# Reviewing a minibinder for a Xanthobacter sulfurtransferase

The target is a sulfurtransferase from Xanthobacter autotrophicus, possibly a single domain of it: GILDARFFSFYVGLEKRPNIAKAGHIPGATLFPFDANFAANGTYRPKEELARAYTAVGLGPQQTVAAYCNTAHVSAISWFVLHELLGYRDVMLYDGSMLAWSKHGLPV

The starting design is a 76-residue minibinder: QLTYREQKRRMRRRAAASPRYQALSPRRRRIYRYAMNRVLREVFGEADEDDDDEDEGFTEEDEEWGYRMFVAIARQ

Predicted structure:
Amino acid sequence: GILDARFFSFYVGLEKRPNIAKAGHIPGATLFPFDANFAANGTYRPKEELARAYTAVGLGPQQTVAAYCNTAHVSAISWFVLHELLGYRDVMLYDGSMLAWSKHGLPV
Amino acid sequence: QLTYREQKRRMRRRAAASPRYQALSPRRRRIYRYAMNRVLREVFGEADEDDDDEDEGFTEEDEEWGYRMFVAIARQ
């Protein structure tokens, strides 16, 4: 699977960073915004709640998941949550994120 | 569920055992730890006063490298 950790507005193409050639998301990417990992008070959600939420969007701990965002900072947090907290077997960062994908003229 | 301090110790031990981390220059080890500590602090909402990664003047490129290297080493 592919995880897009950006805000909804980036995922649907209403916004883009200035250095990105095309708005939208990588085809087939599942949206789970980075801030959805945290409760309204800014604290981390319980891992059982997160596990159910990630399952609800179609991801699972047996899948290979590549995470991306606008920066590696947010992508690394998503990696930590999936791999270290939720026990996903195989999680990596999608190298280059939207910058590399859009710059090479790949579909969005 | 492990606390911030337990997670930091666990992740530091994993890095110390990694030949890739061992091969990093002292400066690159500092960038790595900066990125690791930032991820952990944001996930757990905590900080450690004796963290050695404050205000090193790293560029955005250094920070991007740090996050990518953290995941690359820690996922092994």

The site is largely helical. The target's Ala72, His73, Ala76, Ile77, Trp79 and Phe80 form a mostly nonpolar surface, bordered by the acidic Glu84, Asp90 and Asp95. The binder covers it with helices 3 and 4, while helix 1 reaches the target's Phe80 and Glu84.

All structures and binding outcomes here are computed, and none has been tested experimentally. Each mutant is built on and compared with the reference, the best design so far. Substituted positions always belong to the binder.

## The faces of Phe80 and Trp79

The first mutant has glutamate in place of Gln7, which packs on the target's Phe80, with arginine for Ala17 and phenylalanine for Tyr32, neither a steady contact. The predicted consequence is greatly weakened binding, with no reliable pose. A new acid near the target's Glu84 may be unfavorable, though the other substitutions could contribute.

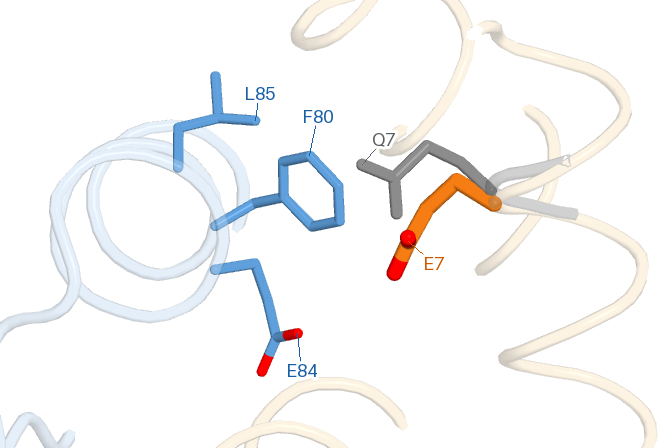
Glutamate in place of Gln7, laid onto the reference pose near Phe80, Glu84 and Leu85, with the old side chain gray, the new one orange and target residues blue. Dashes in these pictures mark polar contacts in a single prediction; the text follows the consensus of the predictions, so the two can differ.

Next, lysine replaces Arg10, a salt-bridge partner of the target's Glu84, while valine replaces Ala74 and isoleucine replaces Arg75, both on the target's Trp79. Arg75 also pairs with the target's Asp90 and hydrogen-bonds to its Val91 backbone. Modeled binding deteriorates sharply, and the placement becomes uncertain. Isoleucine can form neither polar bond, which may explain part of the loss.

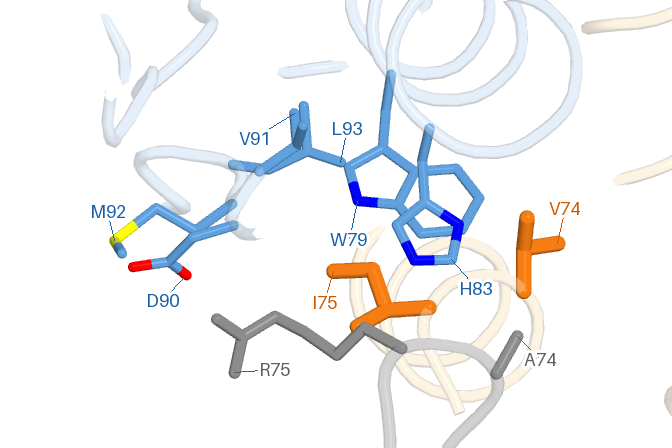
Isoleucine in place of Arg75 and valine in place of Ala74, with the target's Trp79, Asp90 and Val91.

Threonine in place of Val43, which touches the target's Tyr44 and Phe80, comes with asparagine in place of Ala74, beside its Trp79. This binder is predicted to be far looser than the reference and has no dependable pose. Both substitutions put polar groups against aromatic rings, where shedding water probably brings little return.

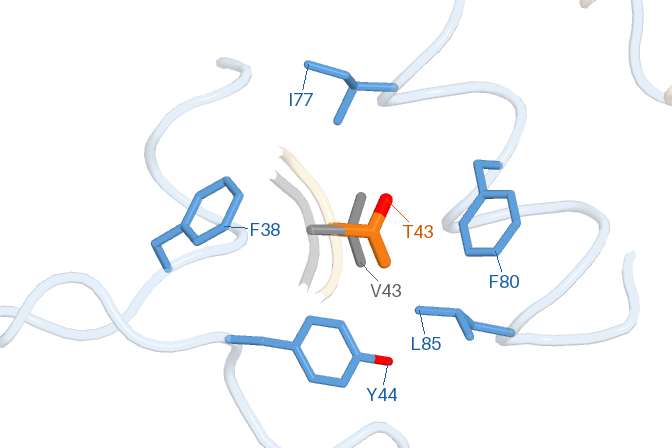
Threonine in place of Val43, laid onto the reference pose near the target's Tyr44, Ile77 and Phe80.

## Around Ala72, His73 and Ile77

Leucine replaces Arg38, which grazes the target's His73, and aspartate replaces Glu42, which lies on its His73 and Ile77. Tyrosine also replaces Arg68, a contact of the target's Ala72 and Asp95. The computed result is much weaker binding and no clear arrangement. Losing the Asp95 salt bridge and shortening the reach at position 42 are both plausible costs.

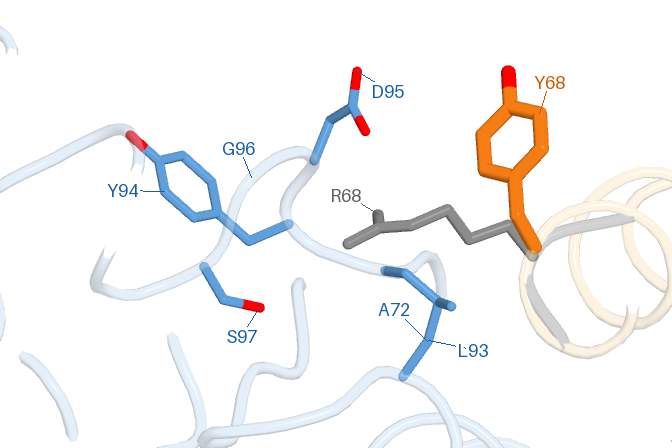
Tyrosine in place of Arg68, laid onto the reference pose near the target's Ala72, Leu93 and Asp95.

Isoleucine in place of Arg14, which bridges to the target's Glu84, is paired with glycine in place of Glu42, over its His73 and Ile77. Predicted binding falls steeply against the reference, without a settled pose. Isoleucine cannot form the bridge, and glycine offers no side chain for packing and may destabilize helix 3.

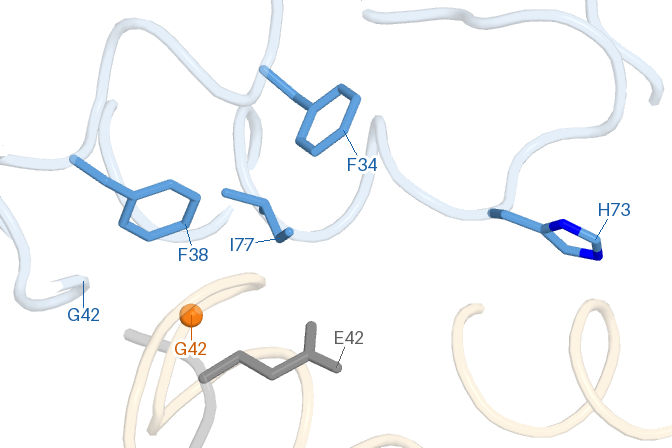
Glycine in place of Glu42, with the target's Phe38, His73 and Ile77.

Aspartate replaces Glu64, which touches the target's Thr71 and Ala72 and hydrogen-bonds to the Ala72 backbone. Leucine replaces Tyr67, which covers the target's Ala72, His73 and Ala76. The mutant is expected to bind far more loosely, and its position is unresolved. Aspartate may fall short of the backbone, and leucine lacks the ring's broad surface.

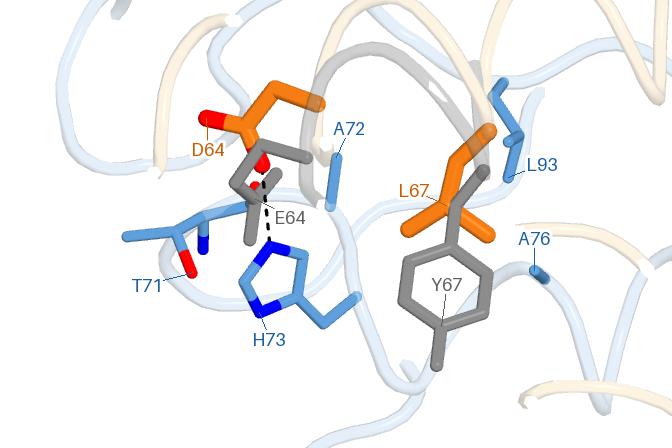
Leucine in place of Tyr67 and aspartate in place of Glu64, with the target's Thr71, Ala72, His73 and Ala76.

Serine in place of Gln7, on the target's Phe80, accompanies arginine in place of Glu42, on its His73 and Ile77. The predicted consequence is strengthened binding, so this mutant becomes the reference and both substitutions carry forward. Arg42 packs on the target's Phe38 and Ile77 and hydrogen-bonds to its Gly42 backbone, while Ser7 only brushes Phe80. The binder's Phe44 takes over from Val43 in touching the target's Tyr44. Arginine's long stem and hydrogen-bonding tip offer a likely explanation, although its effect is not isolated.

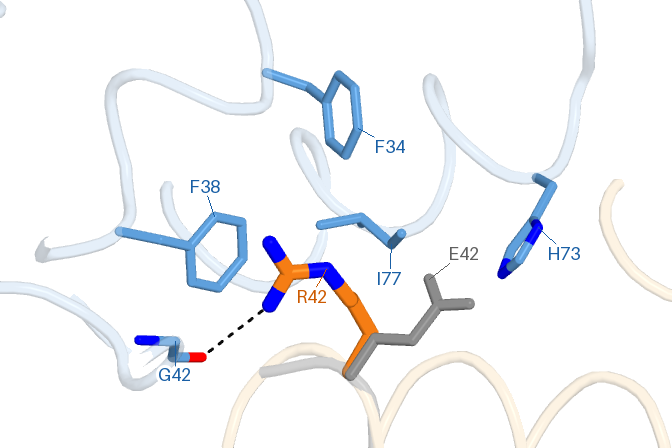
Arginine in place of Glu42, with the target's Phe38, Gly42, His73 and Ile77.

## The Asp90 edge and the central helix

Isoleucine replaces Leu40, on the target's Phe80, and glutamate replaces Arg75, which packs on its Trp79 and Met92 and bonds to its Asp90 and Val91. Modeled binding deteriorates versus the reference. Ile40 makes only marginal contact with Phe80, and Glu75 keeps just the Trp79 packing. Lost polar bonds, an acid near Asp90 and poorer ring coverage could all contribute.

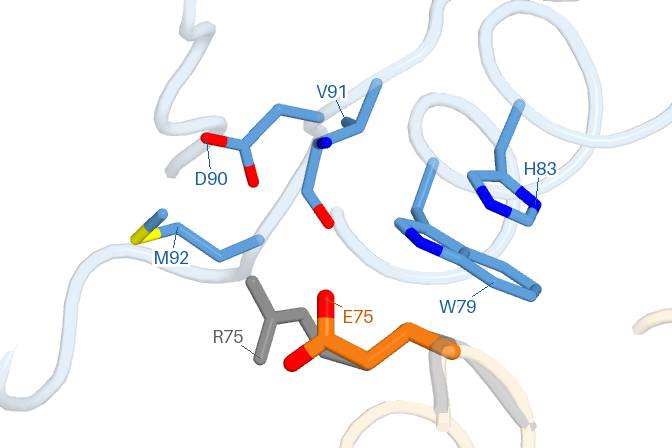
Glutamate in place of Arg75, with the target's Trp79, Asp90, Val91 and Met92.

Lysine replaces Arg42, which reaches the target's Phe38, Gly42 and Ile77, and proline replaces Glu64, at its Thr71 and Ala72. Serine replaces Val71, seated among the target's Ala76, Trp79 and Leu93. The prediction is a far looser binder with no trustworthy pose. Proline can disrupt a helix and serine would underfill a nonpolar pocket, so little can be concluded about lysine.

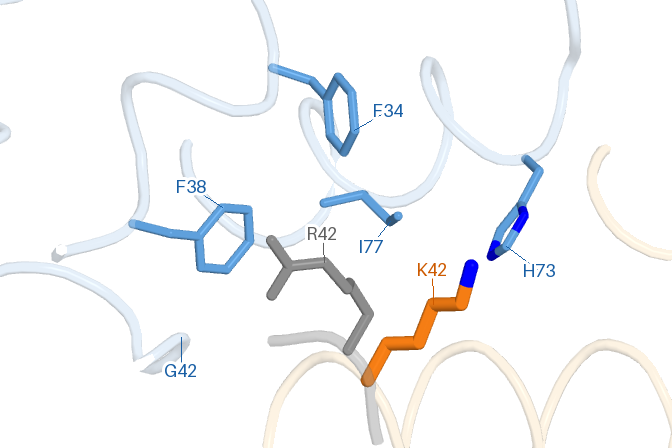
Lysine in place of Arg42, laid onto the reference pose near the target's Phe38, Gly42 and Ile77.

Another mutant combines aspartate in place of Glu64, the partner of the target's Ala72 backbone, with phenylalanine in place of Val71, in the pocket beside its Trp79. The computed consequence is severely weakened binding and an uncertain placement. The ring may overfill the pocket, but aspartate also appeared in an earlier large loss and could be responsible.

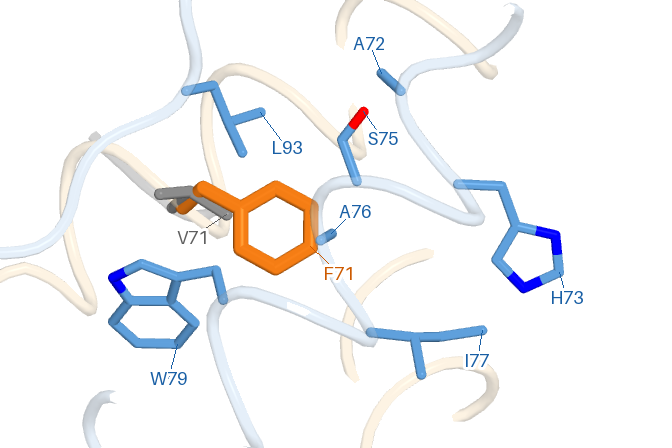
Phenylalanine in place of Val71, laid onto the reference pose near the target's Ala76, Trp79 and Leu93.

Glutamate returns in place of Arg42, which contacts the target's Phe38, Gly42 and Ile77, alongside leucine in place of Val43, on its Phe80. Predicted binding drops far below the reference, with no convincing pose. The starting design docks with Glu42, so suspicion also falls on leucine, which may crowd the Phe80 surface.

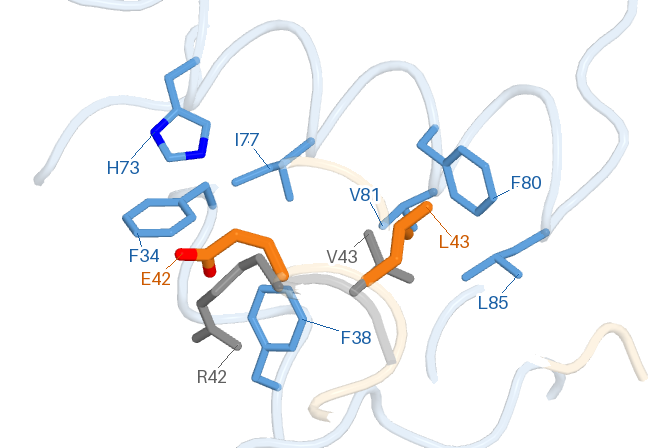
Glutamate in place of Arg42 and leucine in place of Val43, laid onto the reference pose near the target's Phe38, Ile77 and Phe80.

Leucine again replaces Val43 at the target's Phe80. Phenylalanine replaces Tyr67, over the target's Ala72, His73 and Ala76, and lysine replaces Arg75, at its Trp79, Asp90 and Val91. Despite the conservative chemistry, the binder is expected to be much looser and finds no reliable position. Leucine is again a suspect, and lysine may not reproduce arginine's bonding geometry.

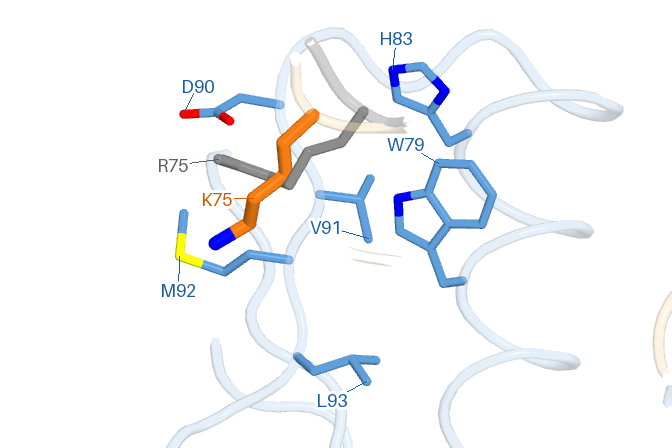
Lysine in place of Arg75, laid onto the reference pose near the target's Trp79, Asp90 and Val91.

Valine in place of Arg42, leucine in place of Val43 and isoleucine in place of Arg75 alter contacts with the target's Phe38, Phe80 and Asp90, respectively. The modeled consequence is greatly weakened binding, with the arrangement unresolved. Neither arginine's polar bonds can survive these replacements, which probably adds to any crowding from leucine.

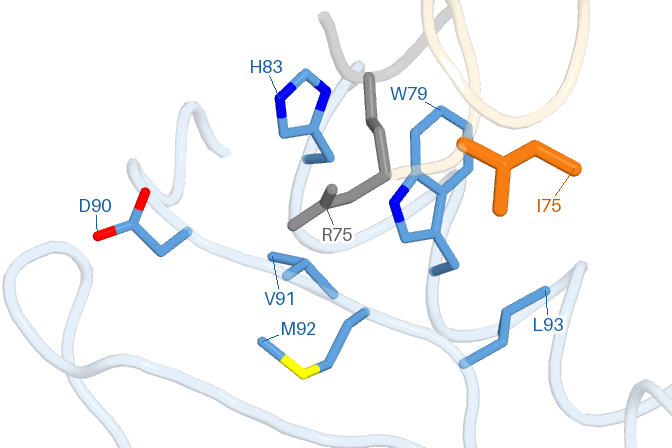
Isoleucine in place of Arg75, with the target's Trp79, Asp90, Val91 and Met92.

## The Tyr44 loop and the outer contacts

Aspartate replaces Gln1, which hydrogen-bonds to the target's Tyr44, and methionine replaces Ser7, which skims its Phe80. Tyrosine replaces Phe44, which packs on both those rings. Predicted binding improves over the reference, and all three substitutions carry forward into a new one.

Asp1 forms a salt bridge with the target's Lys47, and Met7 rests on its Phe80. The binder's Tyr44 keeps both ring contacts and hydrogen-bonds through its own backbone to the target's Thr43. The binder's Val43 regains packing on the target's Tyr44 and adds a backbone-to-backbone bond with it. Charge pairing, nonpolar coverage and a closer fit to the loop may all help, though nothing shows that the added hydroxyl matters.

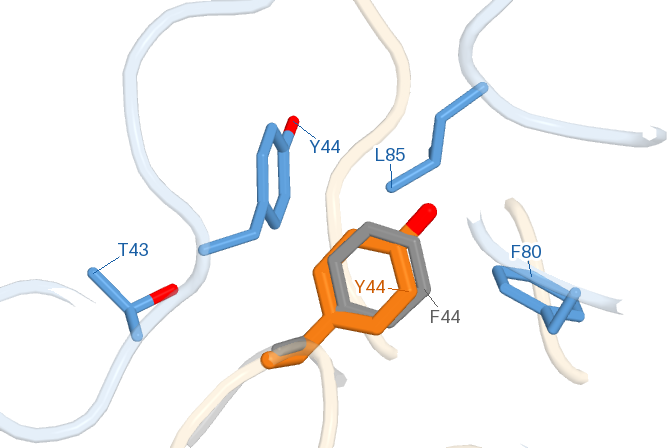
Tyrosine in place of Phe44, with the target's Thr43, Tyr44, Phe80 and Leu85.

Leucine replaces both Glu61, which has no steady contact, and Arg42, which bonds to the target's Gly42. Methionine replaces Arg75, the partner of the target's Asp90 and Val91. The mutant is predicted to be far looser and cannot be placed with confidence. Nonpolar side chains might preserve some packing, but apparently do not make up for the arginines' polar bonds.

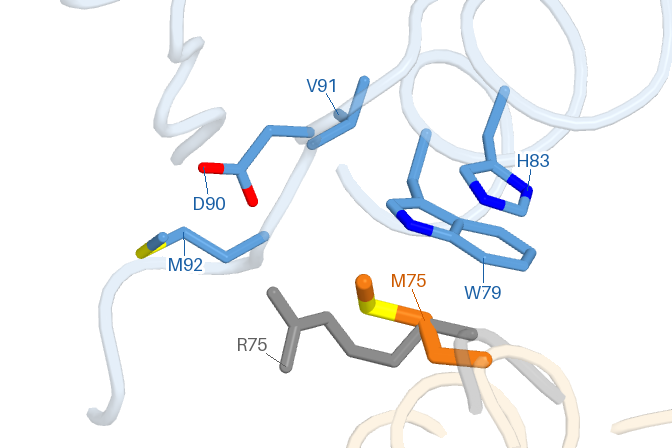
Methionine in place of Arg75, with the target's Trp79, Asp90, Val91 and Met92.

Alanine in place of Arg28, threonine in place of Glu64 and leucine in place of Phe70 alter contacts with the target's Pro107, Ala72 and Trp79, respectively. The computed consequence is weakened binding. Ala28 has no steady partner, Thr64 touches Ala72 without the hydrogen bond, and Leu70 stays on Trp79. Elsewhere, the binder's Val43 loses its backbone bond, Val39 leaves the target's Ile77, and Arg68 leaves Ala72. These losses seem to outweigh bonds gained from the binder's Arg10 and Arg38 to the target's Glu84 and His73.

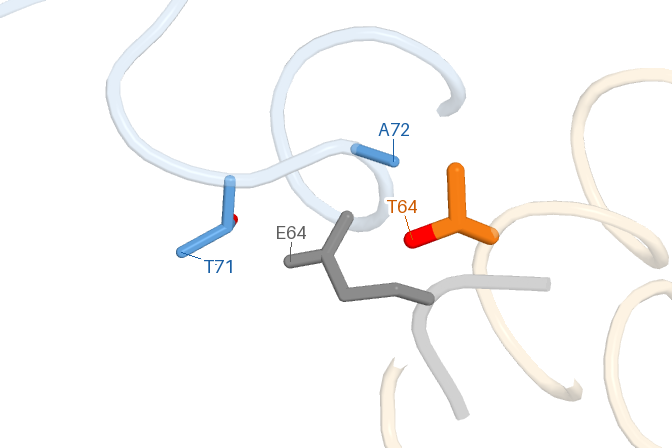
Threonine in place of Glu64, with the target's Thr71 and Ala72.

Tyrosine replaces both Gly45, which lightly touches the target's Gly42 and Thr43, and Glu64, which bonds to its Ala72 backbone. Modeled binding deteriorates sharply, leaving no dependable pose. The binder's loop may need glycine's small size or flexibility, and a ring at position 64 may not reproduce glutamate's hydrogen bond.

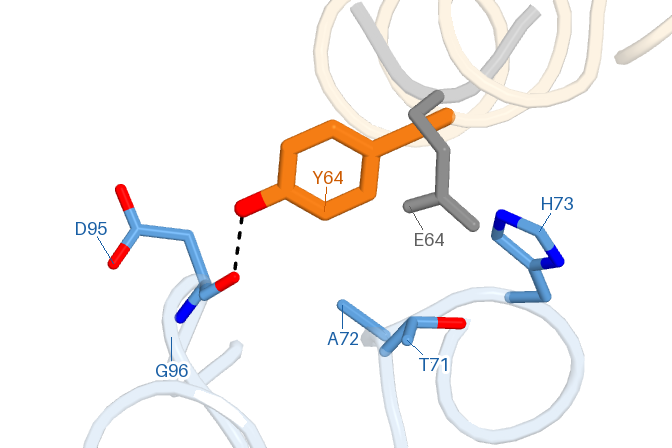
Tyrosine in place of Glu64, with the target's Thr71, Ala72, His73 and Asp95.

## The whole interface

The best design carries Asp1, Met7, Arg42 and Tyr44. It has a confidently modeled interface and is predicted to bind far better than the starting design: DLTYREMKRRMRRRAAASPRYQALSPRRRRIYRYAMNRVLRRVYGEADEDDDDEDEGFTEEDEEWGYRMFVAIARQ

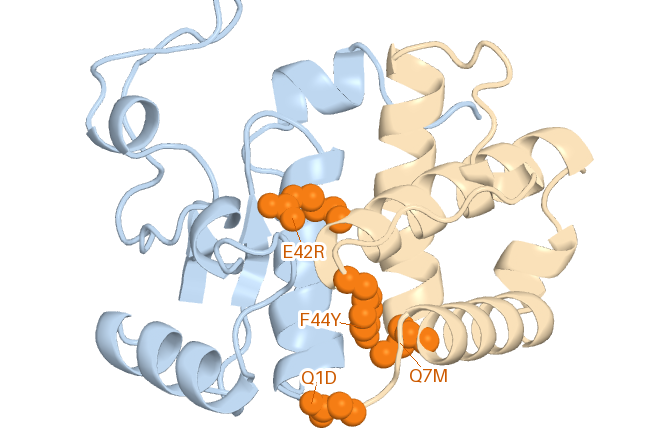
The final complex, with the target pale blue, the binder pale orange and side chains that differ from the start as orange spheres.

Every mutant combines substitutions, so preferences at individual positions remain inferences. The predictions favor close nonpolar coverage of the target's Phe80 by the binder's Met7, Val39, Leu40, Val43 and Tyr44. On helix 4, they favor Tyr67 over the target's Ala72, His73 and Ala76, with Phe70, Val71 and Ala74 against its Trp79.

Around this core, the favored side chains can reach polar partners. The binder's Arg42 and Glu64 bond to the target's backbone at Gly42 and Ala72, and its Arg75 engages Asp90 and Val91. The binder's Arg14 and Asp1 complement the target's Glu84 and Lys47.

The predictions argue against polar or bulkier residues at binder positions 43, 71 and 74, a ring in place of Gly45, and acids facing the target's Glu84 or Asp90. They most consistently favor keeping Glu64 and Arg75, since every mutant that replaces either is computed to bind less well.